Designing an antibody Fv against a bacterial HEAT repeat protein

The target is a bacterial HEAT repeat domain-containing protein, possibly a single domain of it: MPFLFGKKKPVSENETFVALMQLARRDPDFREQISAILSMDDFHRKSALNSITDNMRMQNAPKDLVRAMESLADDAVAERALELIKNAK

The starting binder, with heavy and light chains each numbered sequentially: VH: QVQLQQSGPELVRPGVSVKISCKGSGYTFTNFEMHWVKQSHAKSLEWIGVFDPKNGDANYNQKFKGRATMTVDKSSSTAYMELARLTSEDSAIYYCARGNDYYSLTGSIGYWGQGTSVTVSS VL: DIVLTQSPASLAVSLGQRATISCRASESLDRNGYDFFNWFQQKPGQPPKLLISAVSKRESGVPARFIGSGSGTDFSLNIHPVEEDDTAMYFCQQSSKSPQTFGGGTKLEIK

Here is the predicted structure of the unmutated complex.
Amino acid sequence: MPFLFGKKKPVSENETFVALMQLARRDPDFREQISAILSMDDFHRKSALNSITDNMRMQNAPKDLVRAMESLADDAVAERALELIKNAK
Amino acid sequence: QVQLQQSGPELVRPGVSVKISCKGSGYTFTNFEMHWVKQSHAKSLEWIGVFDPKNGDANYNQKFKGRATMTVDKSSSTAYMELARLTSEDSAIYYCARGNDYYSLTGSIGYWGQGTSVTVSS
Amino acid sequence: DIVLTQSPASLAVSLGQRATISCRASESLDRNGYDFFNWFQQKPGQPPKLLISAVSKRESGVPARFIGSGSGTDFSLNIHPVEEDDTAMYFCQQSSKSPQTFGGGTKLEIK
């Protein structure tokens, strides 16, 4: 029985977050754009993410990827993501 | 094609308010931030602030905070900027401008309205 | 507020020659290796038009003769060869820190 089933993990350890980091690793154009967004102030980061995720839904992107992108609106998640992207290069 | 159509010229007396409209078309209105910029007769450009139509957040230049109020009407894809307690120093051209496309490096202002001339005369 | 100082304020250049416009920021515009710096062109009677974003990225429809460069606090716009249609005001702008600010502008004329 999976006793960890239904237990929430920190966002940085979420499977959708890992998938997002893997996409950034293998796609240089995406990595550059997401790094720039993550480098913005909170207002512009949240505004950009709202626009991006809405477009992703319109194009039927995987829901897990959309949720991972949405999670970058959280300051702690955004900071950790930026660290992981910078260290991957 | 992205278009921002602003309301017409305003001639007003000192001490009143003006409310400028900016109707966006050719794009999904709520997906892009809207900036407001003042251009004085000396051609200098001053950033008034930015509004996020999706979540309602605003960030004002402190110089205009308390006098400028940015709002939107999502149903009509129209942004508004109201400037209160006008003086002759507020005589200028006021622009709305949409944020650039979200896959470019963001924070840049991409598409501009035609401008609204405001003249404050006693 | 971040002050952007443009030079020169006015520039007259012969057709086909090179125009160079400089912009200096009072503090670095860099955030994590990205410089939040842009150039705008404003022709008489028109609103400003975004010309170059992210220091050097030409916007759609902008000819290759417009070249942006720089980093940190020092940026430039080079126009070569200068054409008649380039007569305009040029503004630098930073989007690194609130409030966003513009340079004082440079008037380019073709002599």
């Amino acid at each position: 029985m999976p006793f960890l089933f239904g237990k929430k993990k920190p966002v940085s350890e979420n499977e959708t977050f890992v998938a997002l980091m893997q996409l950034a690793r293998r796609d240089p154009d995406f990595r550059e754009q997401i790094s720039a967004i993550l480098s913005m102030d909170d207002f512009h980061r949240k505004s950009a993410l709202n626009s991006i995720t809405d477009n992703m839904r319109m194009q039927n992107a995987p829901k897990d990827l959309v949720r991972a992108m949405e999670s970058l609106a959280d300051d702690a998640v955004a900071e950790r993501a930026l660290e992981l992207i910078k260290n991957a290069k | 094609q992205v278009q921002l159509q602003q309301s017409g010229p305003e001639l007003v007396r000192p001490g009143v308010s003006v409310k400028i409209s900016c109707k966006g078309s050719g794009y999904t209105f709520t997906n892009f931030e809207m900036h407001w910029v003042k251009q004085s007769h000396a051609k200098s450009l001053e950033w008034i602030g930015v509004f996020d139509p999706k979540n309602g957040d605003a960030n004002y230049n402190q110089k205009f905070k308390g006098r400028a109020t940015m709002t939107v009407d999502k149903s009509s894809s129209t942004a508004y900027m109201e400037l209160a307690r006008l003086t002759s120093e507020d005589s200028a051209i006021y622009y709305c401008a949409r944020g650039n496309d979200y896959y470019s490096l963001t924070g840049s202002i991409g598409y501009w309205g035609q401008g609204t001339s405001v003249t404050v005369s006693s | 507020d971040i002050v952007l100082t443009q030079s020169p304020a006015s520039l007259a250049v012969s057709l086909g020659q090179r125009a160079t416009i400089s912009c200096r920021a009072s503090e670095s515009l860099d955030r994590n290796g990205y410089d939040f710096f842009n150039w705008f062109q404003q022709k008489p009677g028109q609103p400003p038009k975004l010309l170059i974003s992210a220091v050097s990225k030409r916007e759609s429809g902008v000819p290759a003769r417009f070249i942006g460069s720089g980093s940190g606090t020092d940026f430039s716009l080079n126009i070569h060869p200068v054409e008649e249609d380039d007569t305009a005001m040029y503004f630098c702008q930073q989007s690194s820190k609130s409030p966003q600010t513009f340079g004082g502008g440079t008037k380019l004329e073709i002599k």

Every structure and binding outcome here is a prediction from a modelled interface, not a measurement.

1. Problem: Does the light R31A variant enhance binding to the target? Solution: No, it reduces predicted binding. Light R31, in CDR-L1, rests against target S39, and alanine probably lacks the reach to do so. The variant has no reliable pose, and the starting design remains the running best.

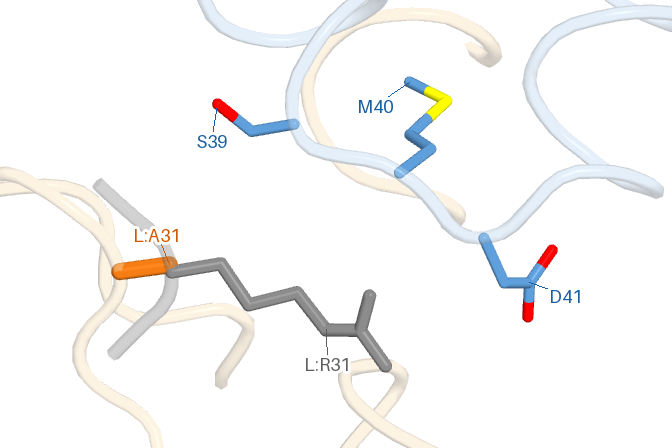
Light R31A laid onto the earlier pose, with the old side chain gray, the new one orange and target S39, M40 and D41 blue. The close-ups each come from a single predicted structure, whose polar contacts are dashed; the description keeps to bonds found in a majority of the models.

2. Problem: What does light R31Y do to binding? Solution: It is predicted to impair binding. The model cannot place this variant with confidence. Since both a small residue and a large ring fall short, arginine's flexibility or charge may be what suits the surface around target S39 and the acidic D41.

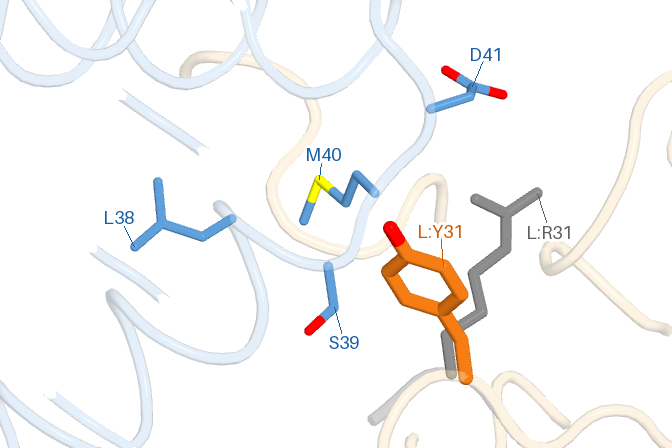
Light R31Y laid onto the earlier pose, beside target L38, S39, M40 and D41.

3. Problem: Could you say whether heavy D57F/light Y34L is a favourable change? Solution: It is predicted to be unfavourable. Heavy D57, in CDR-H2, touches target F43, while light Y34, in CDR-L1, lies against target E32, S35 and A36 and hydrogen-bonds to the E32 backbone. A leucine side chain cannot make that bond, but with paired mutations and an uncertain pose, neither can be singled out.

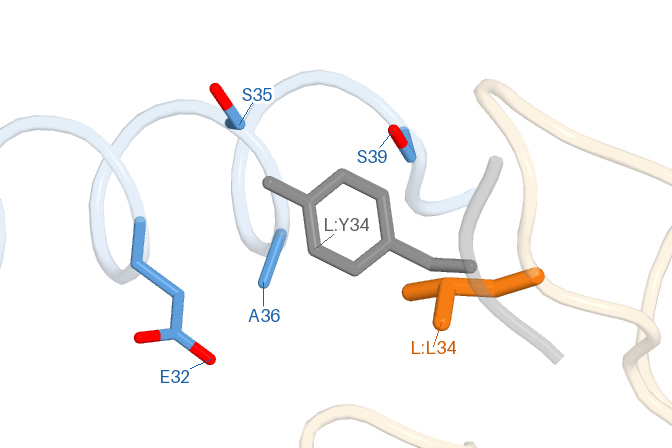
Light Y34L with target E32, S35, A36 and S39.

4. Problem: Relative to the running best, would heavy N31K/K54Q be expected to raise or lower binding? Solution: Lower it, the model predicts. Heavy N31, in CDR-H1, meets target S51 and D54, its backbone hydrogen-bonding to S51. Heavy K54, in CDR-H2, touches target N50 and forms a salt bridge with target D54. Neutral glutamine gives up that charge pair, a plausible cost, although neither mutation is tested alone and the new contacts are unresolved.

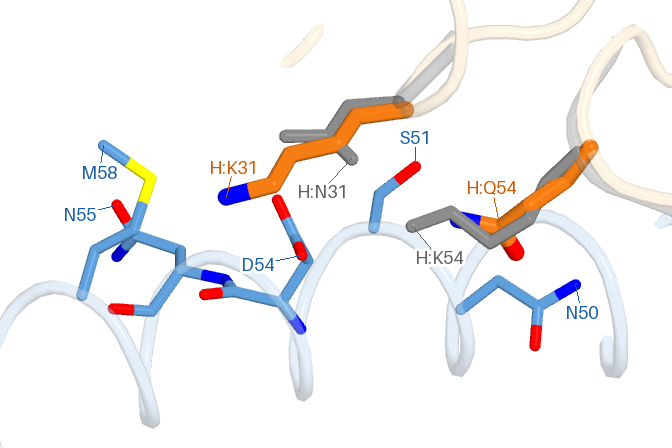
Heavy N31K/K54Q laid onto the earlier pose, near target N50, S51 and D54.

5. Problem: Would you expect light R31L/Y34R to loosen the binder's hold? Solution: Yes, the modelled hold loosens. No dependable pose emerges. The mutations move a positive charge along CDR-L1 and remove the ring lying over target S35 and A36. Losing light R31 is costly in variants 1 and 2, so the blame need not fall on the new arginine.

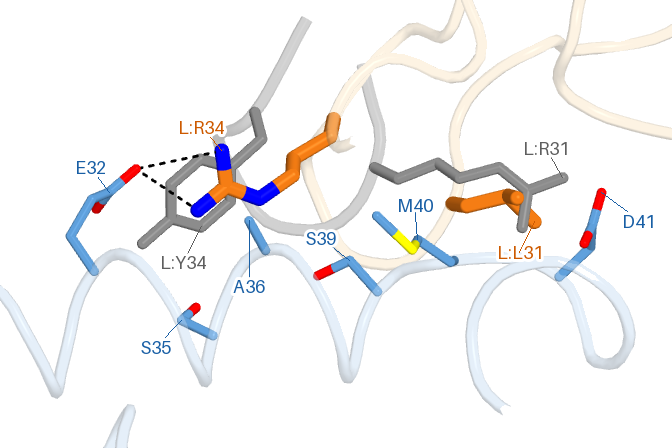
Light R31L/Y34R with target E32, S35, A36, S39, M40 and D41.

6. Problem: Could heavy Y102R/light K97P give a tighter hold? Solution: No, a looser hold is predicted. Heavy Y102, in CDR-H3, sits against target S51 and I52, whereas light K97, in CDR-L3, has no lasting target contact. Arginine may replace the ring poorly, or proline may distort its loop; without a trustworthy pose, both remain guesses.

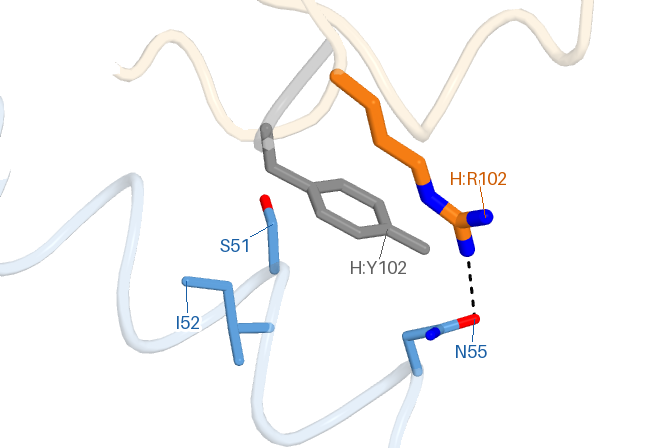
Heavy Y102R with target S51, I52 and N55.

7. Problem: Does the heavy D52F variant enhance binding? Solution: No, it reduces computed binding. Heavy D52 surrounds target F43 together with heavy V50, D57 and N59, all in CDR-H2. Aromatic rings often pair well, but this variant finds no convincing pose, perhaps because a second ring crowds the space that target F43 needs.

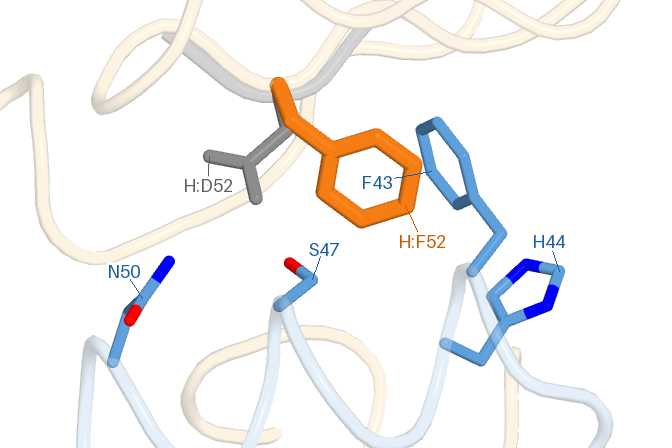
Heavy D52F laid onto the earlier pose, beside target F43, H44, S47 and N50.

8. Problem: How does heavy A58M affect binding? Solution: It impairs predicted binding, so the starting design is still the running best. Heavy A58, in CDR-H2, only grazes target F43. The longer methionine might disturb the loop around that ring, but the variant's placement is too uncertain to tell.

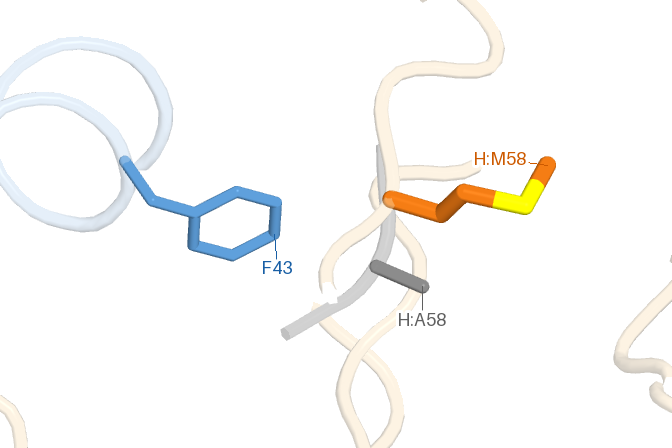
Heavy A58M with target F43.

9. Problem: Is light Q100E a favourable change for binding the target? Solution: Yes, it is predicted to be highly favourable, and it is carried into the running best. In CDR-L3, both glutamine and glutamate hydrogen-bond to target H44. A carboxylate of nearly the same shape may be the stronger partner, especially if the histidine is protonated. Heavy E33, in CDR-H1, also gains contact with target S47.

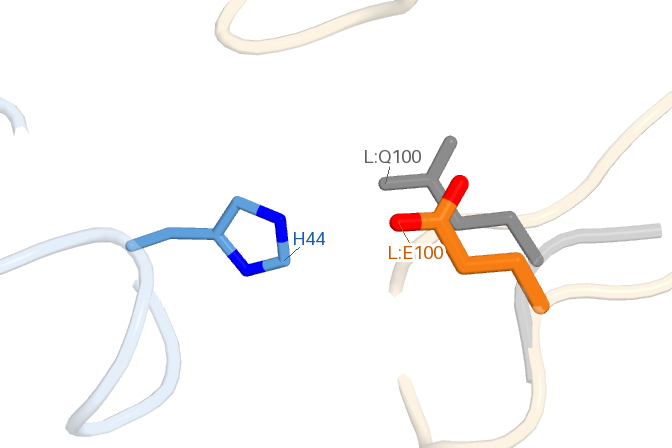
Light Q100E with target H44.

10. Problem: Would heavy S104I raise or lower binding relative to the running best? Solution: It is expected to lower it sharply. Heavy S104, in CDR-H3, has no consistent target contact and the variant cannot be placed reliably, so contacts do not explain the loss. The loop's shape may depend on a small or polar residue here.

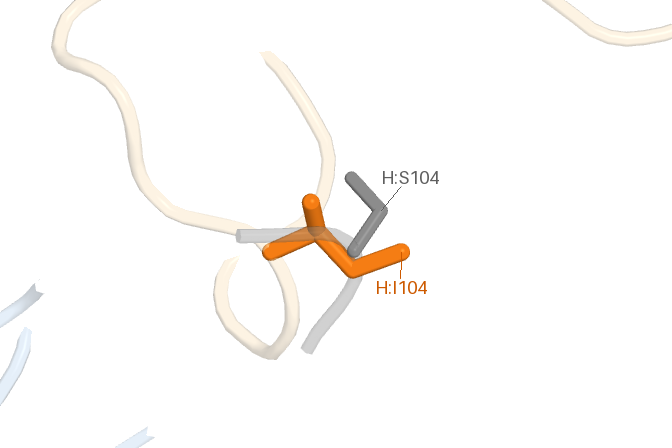
Heavy S104I, with no target residue close enough to draw.

11. Problem: Would you expect light F36I to loosen the hold on the target? Solution: Yes, the predicted hold loosens. Light F36, in CDR-L1, covers target S39 and M40, while isoleucine merely brushes M40, suggesting that the ring's breadth and reach matter. Elsewhere, heavy Y103 gains contact with target Q33, and heavy Y102 loses contact with target S47.

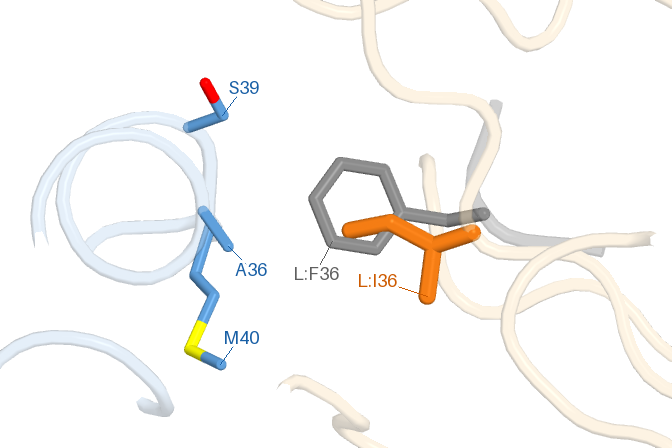
Light F36I with target A36, S39 and M40.

12. Problem: Could heavy Y102T tighten the hold? Solution: No, the computed hold is looser. In the running best, heavy Y102 hydrogen-bonds to target S47 and nestles against S47 and A48. Threonine keeps no stable target contact; it also has a hydroxyl, but is probably too short to span the gap.

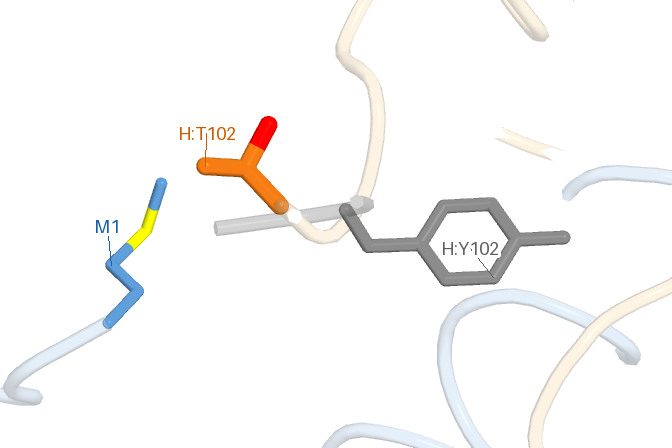
Heavy Y102T, with the old binder laid onto the new pose and target M1 drawn.

13. Problem: Does the heavy V50N/Y102L variant enhance binding? Solution: No, it greatly reduces predicted binding. No credible pose is found. Asparagine replaces a nonpolar neighbour of target F43 with a polar one, and leucine lacks the hydroxyl with which heavy Y102 can bond to target S47. Either mutation or both could be responsible.

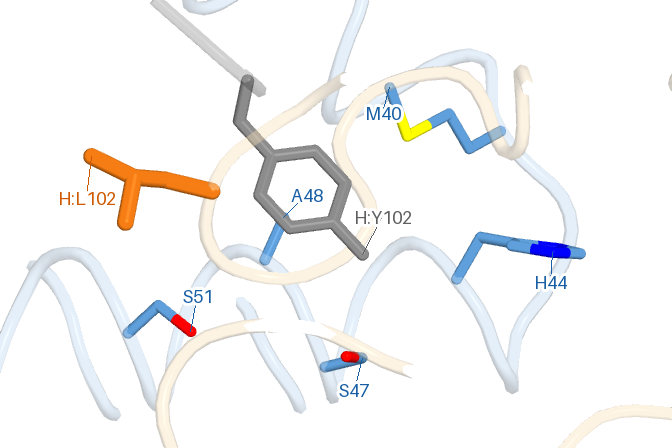
Heavy Y102L laid onto the earlier pose, near target M40, H44, S47, A48 and S51.

14. Problem: What does heavy Y103G do to binding? Solution: It leaves predicted binding about the same and is not kept. Heavy Y103, in CDR-H3, leans on target I52 and hydrogen-bonds to target N55, whereas glycine just skims target Q33. Those tyrosine contacts apparently add little, or their loss is offset in a way the contacts do not show.

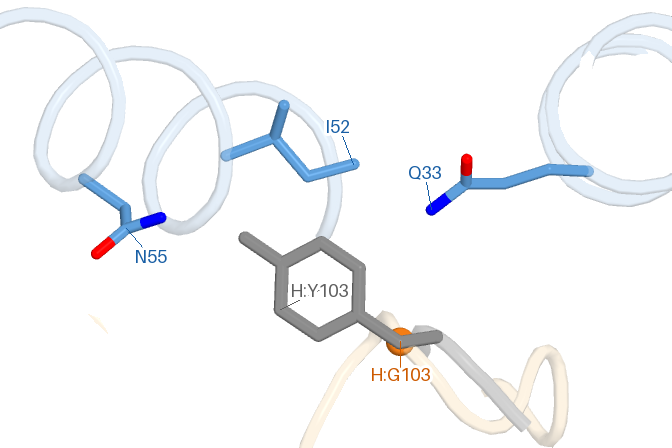
Heavy Y103G with target Q33, I52 and N55.

15. Problem: Would you call light Y34H a favourable change? Solution: Yes, it is predicted to be favourable, and it joins light Q100E in the running best. Just before the mutation, tyrosine simply lies against target S35 and A36. Histidine keeps those contacts, reaches target E32, and hydrogen-bonds to S35 and the A36 backbone. Light N32 also gains a hydrogen bond to target S39. The smaller, polar ring seems better matched to this stretch of helix.

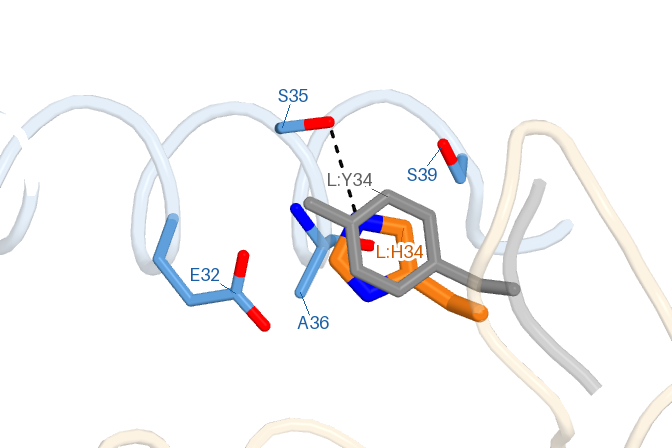
Light Y34H with target E32, S35, A36 and S39.

16. Problem: Relative to the running best, would heavy F32L/L105S raise or lower binding? Solution: It is expected to raise it, and both mutations are kept. Heavy F32, in CDR-H1, has no persistent target contact, and leucine there only grazes target S51. In CDR-H3, serine gives up the contacts of heavy L105 with target Q33 and A36, and heavy Y102 loses contact with target S51. These changes do not explain the gain, and neither mutation can be credited alone.

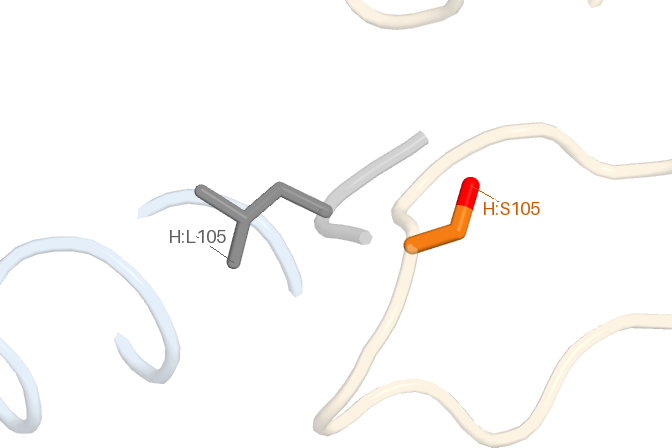
Heavy L105S, with the old binder laid onto the new pose and no target residue close enough to draw.

The overall best carries heavy F32L/L105S and light Y34H/Q100E. It is predicted to bind far better than the starting design, with moderate confidence in the modelled interface.

Its sequence is: VH: QVQLQQSGPELVRPGVSVKISCKGSGYTFTNLEMHWVKQSHAKSLEWIGVFDPKNGDANYNQKFKGRATMTVDKSSSTAYMELARLTSEDSAIYYCARGNDYYSSTGSIGYWGQGTSVTVSS VL: DIVLTQSPASLAVSLGQRATISCRASESLDRNGHDFFNWFQQKPGQPPKLLISAVSKRESGVPARFIGSGSGTDFSLNIHPVEEDDTAMYFCQQSSKSPETFGGGTKLEIK

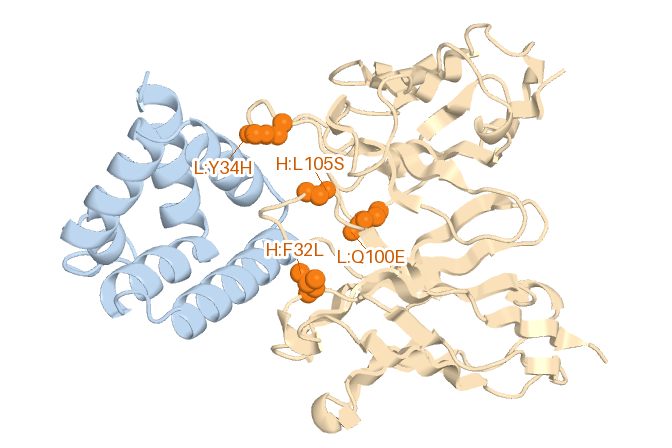
The final complex, with the target pale blue, the binder pale orange and the side chains that differ from the start as orange spheres.

What, then, does this target want from a binder? The predictions favour, most clearly, glutamate at light 100 facing target H44. They also favour a compact hydrogen-bonding ring at light 34 against target S35 and A36, a broad aromatic at light 36 over target S39 and M40, and arginine at light 31 beside target S39 and D41. Tyrosine is preferred at heavy 102, although its partners shift between models, ending as target I37, M40 and A48.

In the final model, heavy E33, V50, D52, D57 and N59 enclose target F43, heavy K54 pairs with target D54, and light N32 hydrogen-bonds to target K86. Of these binder positions, only heavy D52 is tested alone, so keeping the others is a more tentative lesson. The predictions argue against adding bulk around target F43, replacing the rings at light 36 or heavy 102 with shorter side chains, and putting isoleucine at heavy 104, while heavy 103 appears able to lose its side chain at little cost.